# Redesigning a minibinder against an HxlR-type protein

Our target is the HTH hxlR-type domain-containing protein from Myxococcales bacterium SG8_38_1.

Target sequence: MHRRSECPIAYGLDLFGDRWSLLIVRDIALRGKHNYCEFETAGEGIATNILASRLKHLVGLRIVEKVRDPEHGSKRIYRLTQKGIDLLPVILEIIVWSAKHDPESPVSKAFLRRATRDRAGLLAEMSDAASRA

Starting binder: MSEEEKKLLRRTQREFRRILISAEIFGDPGAEKEIRKAYRKAKKKLSKENQKILKKYLKEILKELRERN

In silico complex, binder last:
């Protein structure tokens, strides 16, 4: 991917600033989705060609990797690399910001208290839960 | 405990934890059903002794689910 700007915010936007990339990371990390069919039916309405393009993009960036399913040896699944797990702090900030500004936010008060009182511990728990090994 | 059963216990506990966190963020119903499904799937692959460990994990995560939601 060619850099369009020296700005670190722009770097992030070039990698995951589209509508779908962070939602795919969310689906893997937080919703337990692992394969193309599960992402397609996750309720976000992503078109088939866009989903395929986004998965290829994330694999090419080493945010996501395609590996053999330990439960179905003939099938491949997607999982987060460490680079992908390093996006969880970014996703957490989006969740916290959205909960503050969206009166219809479903985020529990208990979760928000943990994010305030023990953000590092919450991130460690989220990262561990997203790990496959 | 075999290495395969150790991995399964760790992975299942991580899955329990993921389901709890997901429920706290998204408000989705059915977290307990999902946890129990993961429990049953893992139980089938464990010795009786390790099934006791898994049941302890289940009790802990269900308690946390009720307390946090």
């Amino acid at each position: 991917m060619h850099r369009r700007s020296e700005c670190p915010i722009a770097y992030g936007l070039d990698l995951f600033g589209d509508r779908w990339s962070l939602l795919i990371v969310r689906d893997i990390a937080l919703r337990g989705k692992h394969n193309y069919c599960e992402f397609e039916t996750a309720g976000e309405g992503i078109a088939t060609n866009i989903l395929a393009s986004r998965l290829k993009h994330l694999v090419g960036l080493r945010i996501v990797e395609k590996v053999r399913d330990p439960e179905h040896g003939s099938k491949r699944i997607y999982r987060l690399t460490q680079k992908g797990i390093d996006l969880l702090p970014v996703i957490l900030e989006i969740i916290v910001w959205s909960a503050k500004h969206d009166p219809e936010s479903p985020v529990s008060k208990a979760f928000l208290r943990r994010a305030t009182r023990d953000r590092a511990g919450l991130l460690a728990e989220m990262s561990d839960a997203a790990s496959r090994a | 405990m075999s290495e395969e059963e150790k991995k399964l216990l760790r992975r299942t506990q991580r899955e329990f934890r993921r389901i709890l966190i997901s429920a706290e963020i998204f408000g989705d119903p059915g977290a307990e059903k999902e946890i129990r499904k993961a429990y049953r799937k893992a139980k089938k692959k464990l010795s009786k002794e390790n099934q006791k460990i898994l049941k302890k994990y289940l009790k802990e995560i269900l308690k946390e689910l009720r307390e946090r939601n």

Every structure and binding outcome here is a computational estimate, and none has been measured.

## 1. F26N+R68I

We begin with F26N+R68I, which scores below the starting design, our current lead. On the binder's first helix, F26 rests against target R26, L30 and R31, and asparagine hardly reaches that patch. Losing this nonpolar cover probably outweighs any relief from removing the binder's R68 charge near target R114. We keep a variant's replacements only when it beats the current lead.

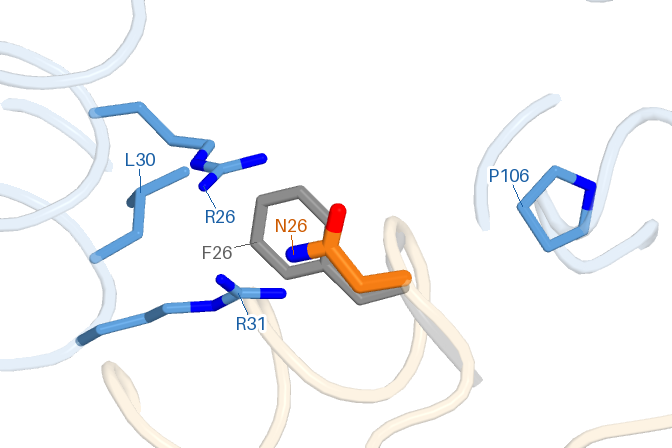
F26N beside target R26, L30, R31 and P106, with the old side chain gray, the new one orange and target residues blue. The close-ups each come from a single predicted structure, whose polar contacts are dashed; the description keeps to bonds found in a majority of the models.

## 2. R17D+I21V+E24D

With R17D+I21V+E24D, predicted affinity is far lower. In the current lead, R17 forms a salt bridge with target E125, I21 lies against target E125 and M126, and E24 meets target S108 and F111. The variant cannot be placed reliably, so we can only suspect charge repulsion and poorer packing.

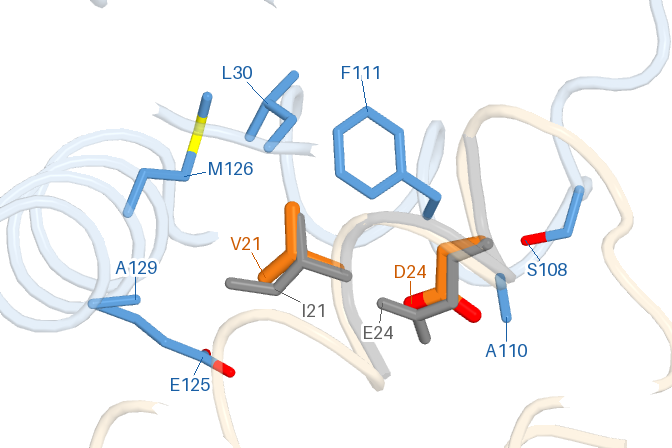
E24D and I21V with target S108, F111, E125 and M126.

## 3. R14H+R17G+R68M

R14H+R17G+R68M underperforms in silico. Histidine touches target D128 and R132, but gives up the salt bridge to D128 and a hydrogen bond to the backbone of target A133. Glycine leaves target E125 and A129 and may also loosen the helix, while M68 only grazes target S108.

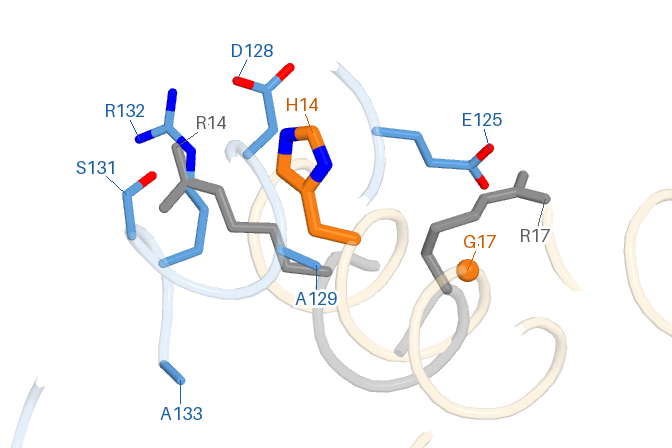
R14H and R17G near target E125, D128, A129, R132 and A133.

## 4. I25L+F26E

Next comes I25L+F26E, and predicted affinity is lower. Leucine stays against target I95 and F111, exchanging target L30 for V107. Glutamate makes a salt bridge with target R31, but the ring's broad contact is gone. A new charge pair may be poor compensation for nonpolar packing.

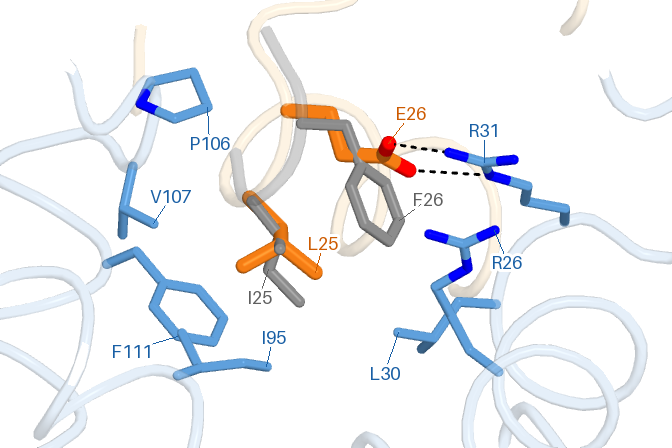
I25L and F26E among target R26, L30, R31, I95, V107 and F111.

## 5. R11K+R17L

R11K+R17L scores about level with the current lead, which stays. Lysine preserves the salt bridge to target E71. Leucine loses the one to target E125, yet still lies against E125 and A129. This suggests that packing supplies much of what binder position 17 offers.

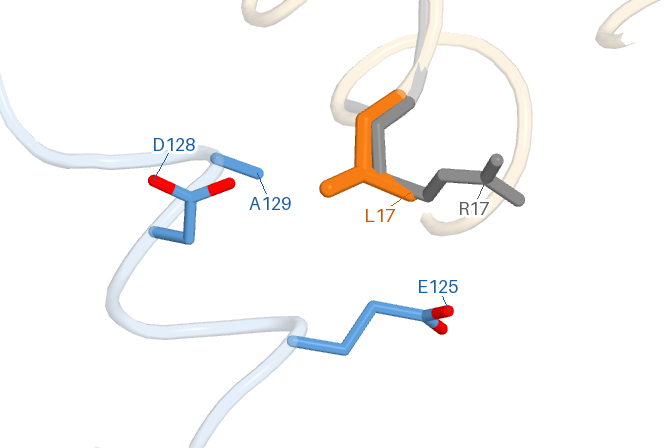
R17L beside target E125, D128 and A129.

## 6. R18A+F26A

R18A+F26A scores far below the current lead. R18 stretches along target A29 through G32 and hydrogen-bonds to the L30 backbone, whereas alanine merely touches L30. A26 scarcely reaches the target, and binder S22 loses its hydrogen bond too. The likely cost is stripping two large side chains from the same patch.

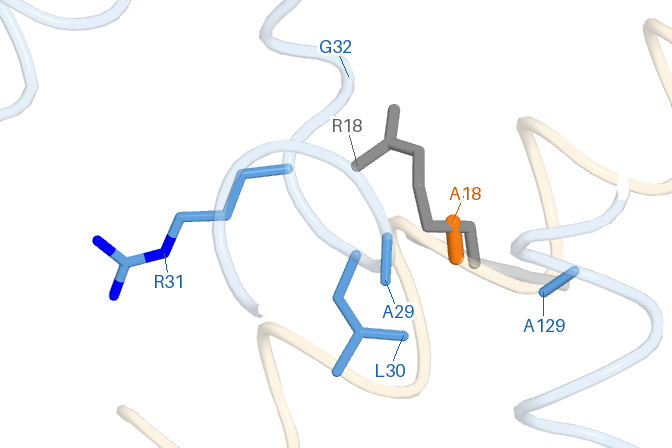
R18A with target A29, L30, R31, G32 and A129.

## 7. R14Q+L20K

For R14Q+L20K, predicted affinity is higher, and this becomes the current lead. Glutamine gives up the salt bridge to target D128, but its amide hydrogen-bonds to the backbone of both target D128 and A133. Where L20 has no lasting contact, K20 pairs with target E125, though it also sits near the positive target R114. Either replacement could be responsible, and we carry both forward.

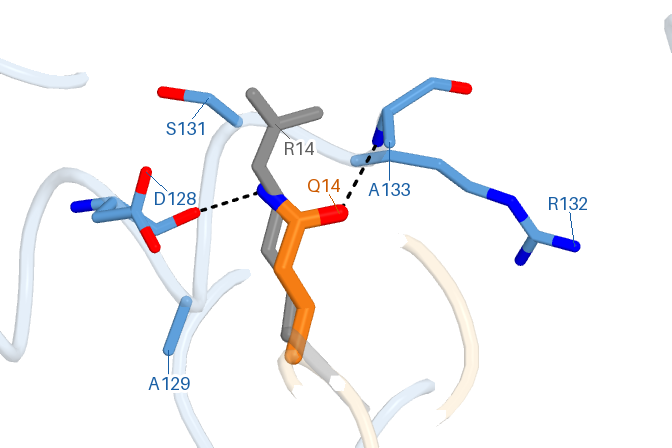
R14Q beside target D128, A129, S131, R132 and A133.

## 8. R17Y+R18V

Against the current lead, R17Y+R18V underperforms in silico. Tyrosine covers target E125 and A129 without a salt bridge, much as leucine does in variant 5. Suspicion therefore falls more on valine, which touches only target R31 and cannot supply arginine's hydrogen bond to the target L30 backbone.

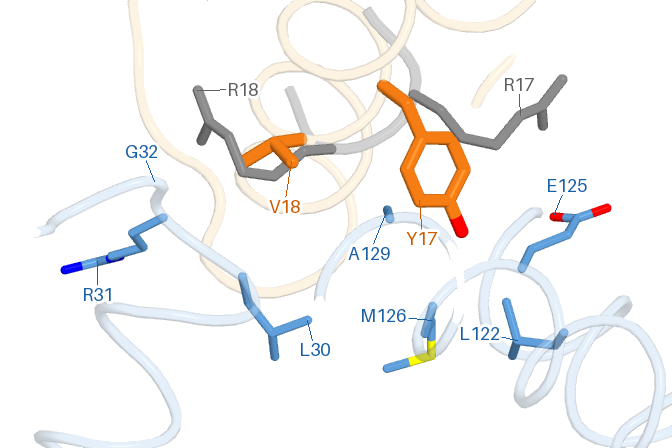
R18V and R17Y near target L30, R31, G32, E125 and A129.

## 9. R11K+F26Y+N69Q

Predicted affinity is lower for R11K+F26Y+N69Q. Tyrosine retains target R31 but loses target R26 and L30, perhaps because its hydroxyl shifts the ring. K11 still touches target A133. At the binder's tail, Q69 has no stable partner and R68 loses its hold on target S108 and A110, so the cost may be shared.

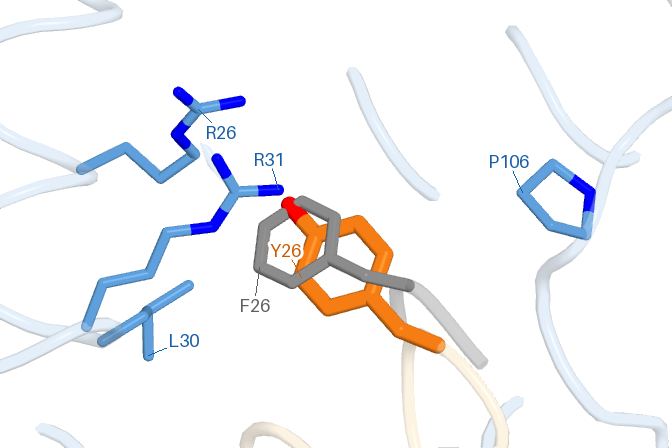
F26Y with target R26, L30, R31 and P106.

## 10. R18L+E24Y

R18L+E24Y scores below the current lead. Tyrosine keeps the hydrogen bonds to target S108 and adds contact with target A110. Leucine reaches target L30 and A129, but loses R31, G32 and the backbone hydrogen bond. Nonpolar bulk alone seems insufficient at binder position 18.

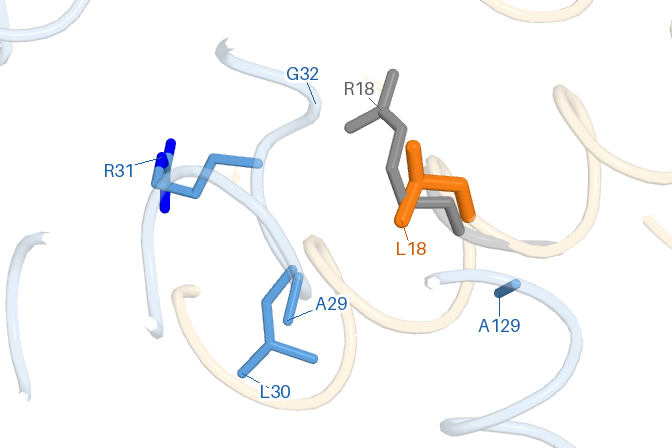
R18L beside target A29, L30, R31, G32 and A129.

## 11. R11K+Q14R+F26N

Now take R11K+Q14R+F26N, which underperforms in silico. K11 drifts off target A133, and R14 touches target D128 and A133 without glutamine's hydrogen bonds. Of the ring's three target partners, N26 keeps only R31. Each replacement gives something up, so we cannot single one out.

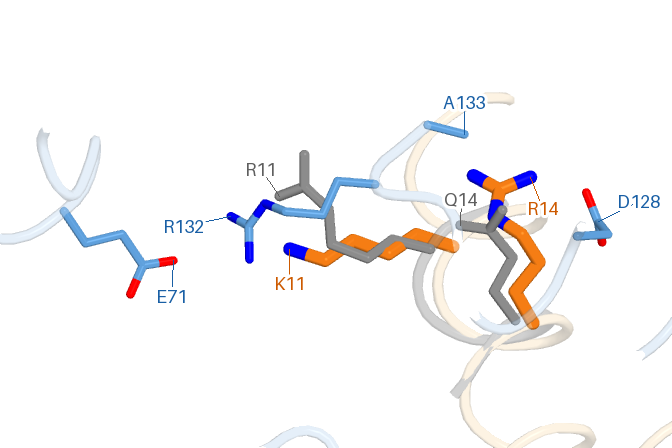
Q14R and R11K near target E71, D128, R132 and A133.

## 12. F26L+E67D

F26L+E67D leaves predicted affinity about unchanged, and we keep the current lead. Leucine holds target R26 and R31, while binder S22 settles against target L30. D67, on the third helix, loses only a glancing contact with target A110. So binder position 26 appears to need hydrophobic bulk more than aromaticity.

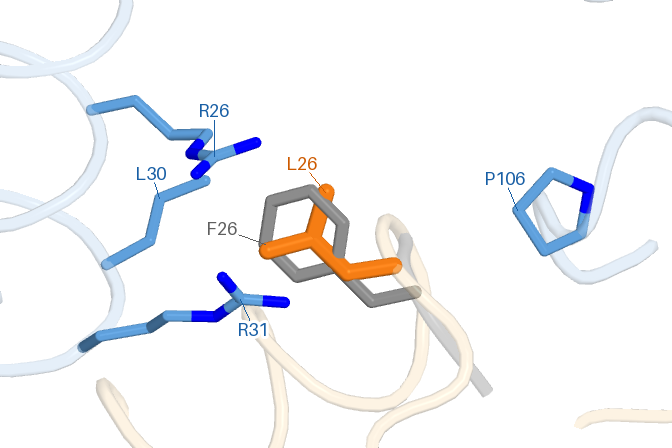
F26L with target R26, L30, R31 and P106.

## 13. R10Y+Q14R+I53Y

R10Y+Q14R+I53Y roughly ties with the current lead and is not kept. Y10 swaps a salt bridge to target D128 for a hydrogen bond, and R14 finds the backbone of target S131. Binder position 53 stays off the interface. Evidently Q14 can be spared in this combination, perhaps because other hydrogen bonds stand in.

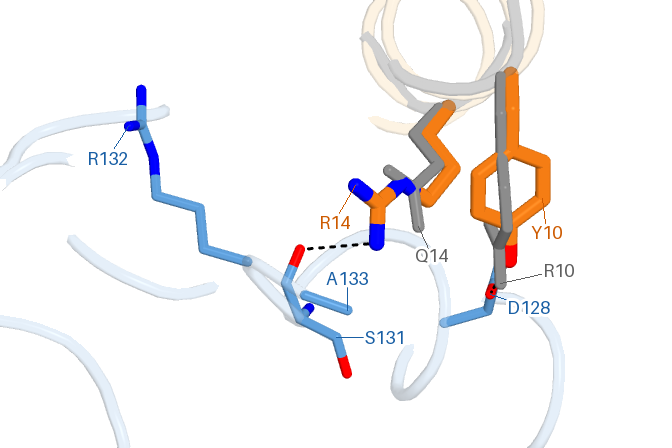
Q14R and R10Y beside target D128, S131, R132 and A133.

## 14. R17N+S22M+I25T

With R17N+S22M+I25T, predicted affinity is lower. Methionine gains target R26, L30 and R31, but may crowd its neighbours: binder R18 loses its hydrogen bond to target L30, and F26 loses contact with the same residue. Meanwhile, asparagine lets go of target E125, and threonine brings a hydroxyl to the nonpolar target I95 and F111.

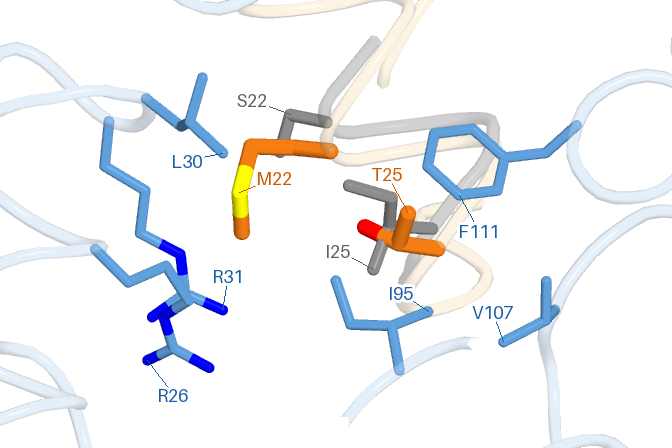
I25T and S22M among target R26, L30, R31, I95 and F111.

## 15. R18F+I25L

R18F+I25L underperforms by a wide margin in silico. No trustworthy bound arrangement emerges, so we have no new contacts to explain it. Phenylalanine cannot donate R18's hydrogen bond to target L30, and leucine may alter the fit at target I95 and F111.

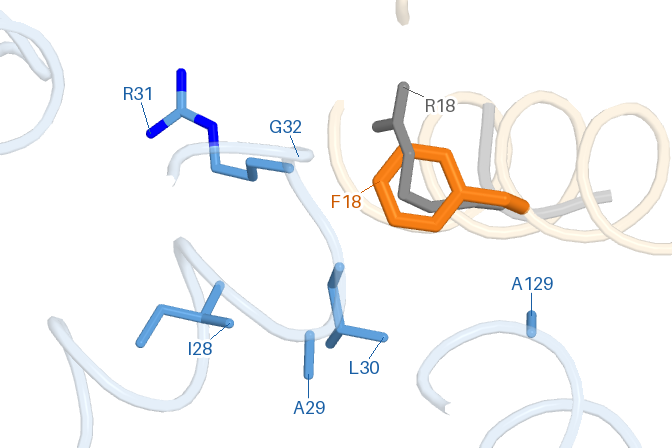
R18F with target A29, L30, R31 and G32.

## 16. E24W+I25F+N69H

E24W+I25F+N69H scores far below the current lead. Yet tryptophan adds target R114 and L122, and phenylalanine adds target L30 and V107. The main-chain pairing with target S108 disappears, however, H69 has no lasting partner, and binder R11 and Q14 release target A133. The larger rings may be levering the helix out of position.

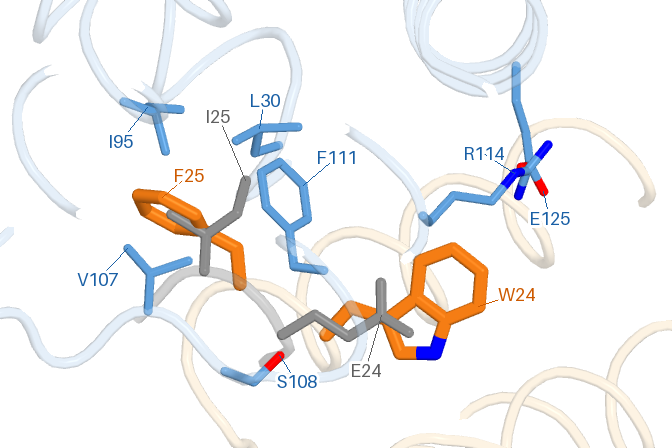
E24W and I25F near target L30, I95, V107, S108, F111 and R114.

## 17. R18E+I25F+E67A

Predicted affinity is much lower with R18E+I25F+E67A, and the modelled placement is too uncertain to read. Glutamate cannot replace R18 as a donor to the target L30 backbone, and phenylalanine may crowd target I95 and F111. E67 only brushes target A110, so its loss probably matters less.

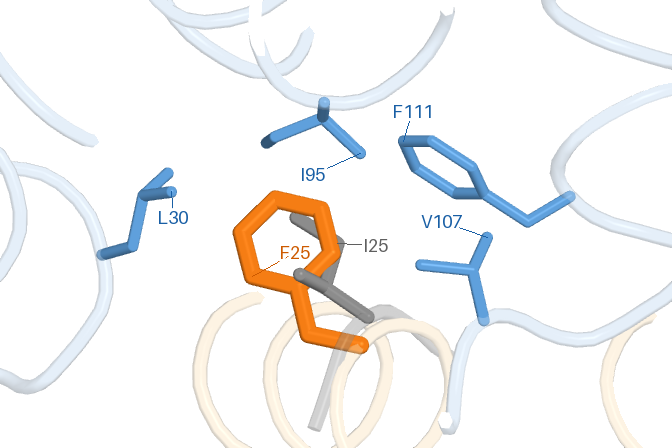
I25F beside target L30, I95, V107 and F111.

## 18. R10K+I25V+Y57L

R10K+I25V+Y57L outperforms the current lead in silico and takes its place. The smaller valine keeps target I95 and F111. Lysine stays on target A133 without the salt bridge to target D128, and binder position 57 remains off the interface. Elsewhere, Q14 gains packing against target D128 and N69 hydrogen-bonds to the backbone of target K109. These small shifts do not tell us which replacement helps.

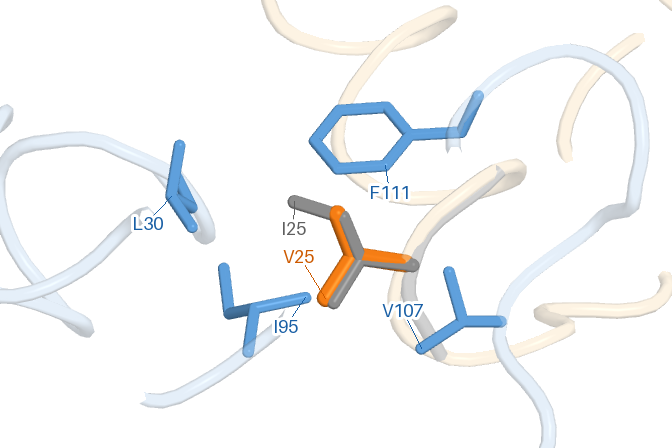
I25V with target L30, I95, V107 and F111.

## What this target wants

The best design is variant 18, carrying R10K+R14Q+L20K+I25V+Y57L. Its predicted affinity is far higher than the starting design's, and its interface is modelled with confidence.

Final binder: MSEEEKKLLKRTQQEFRRIKISAEVFGDPGAEKEIRKAYRKAKKKLSKENQKILKKLLKEILKELRERN

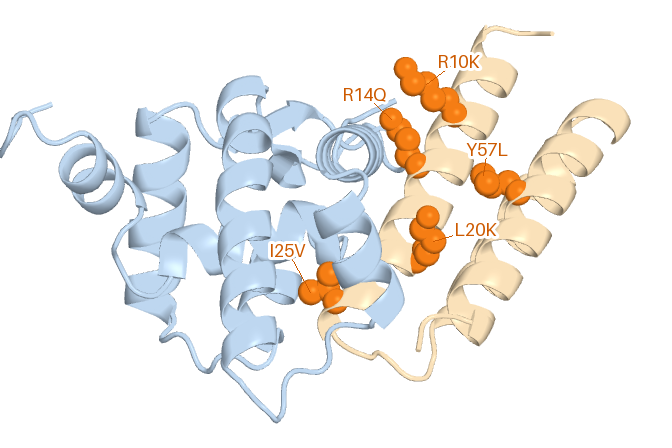
The final complex, with the target pale blue, the binder pale orange and side chains that differ from the start as orange spheres.

Our replacements always come in groups, so the lessons for single positions are inferences. The binder's first helix carries most of the interface. There the predictions favor arginine at 18, lying along target A29 through G32 and bonding to the backbone, and phenylalanine or leucine at 26, against target R26 and R31. At 25 they favor compact valine or isoleucine for target I95 and F111. The best design also retains I21 against target M126, and E24 with its backbone paired to target S108.

Toward the target's C-terminus, the predictions favor a hydrogen-bond donor such as glutamine at 14, together with lysine at 20 and a side chain at 17 long enough to rest on target E125. They argue against replacing R18, putting small or polar residues at 26, cutting back position 17, and crowding 24 and 25 with large rings.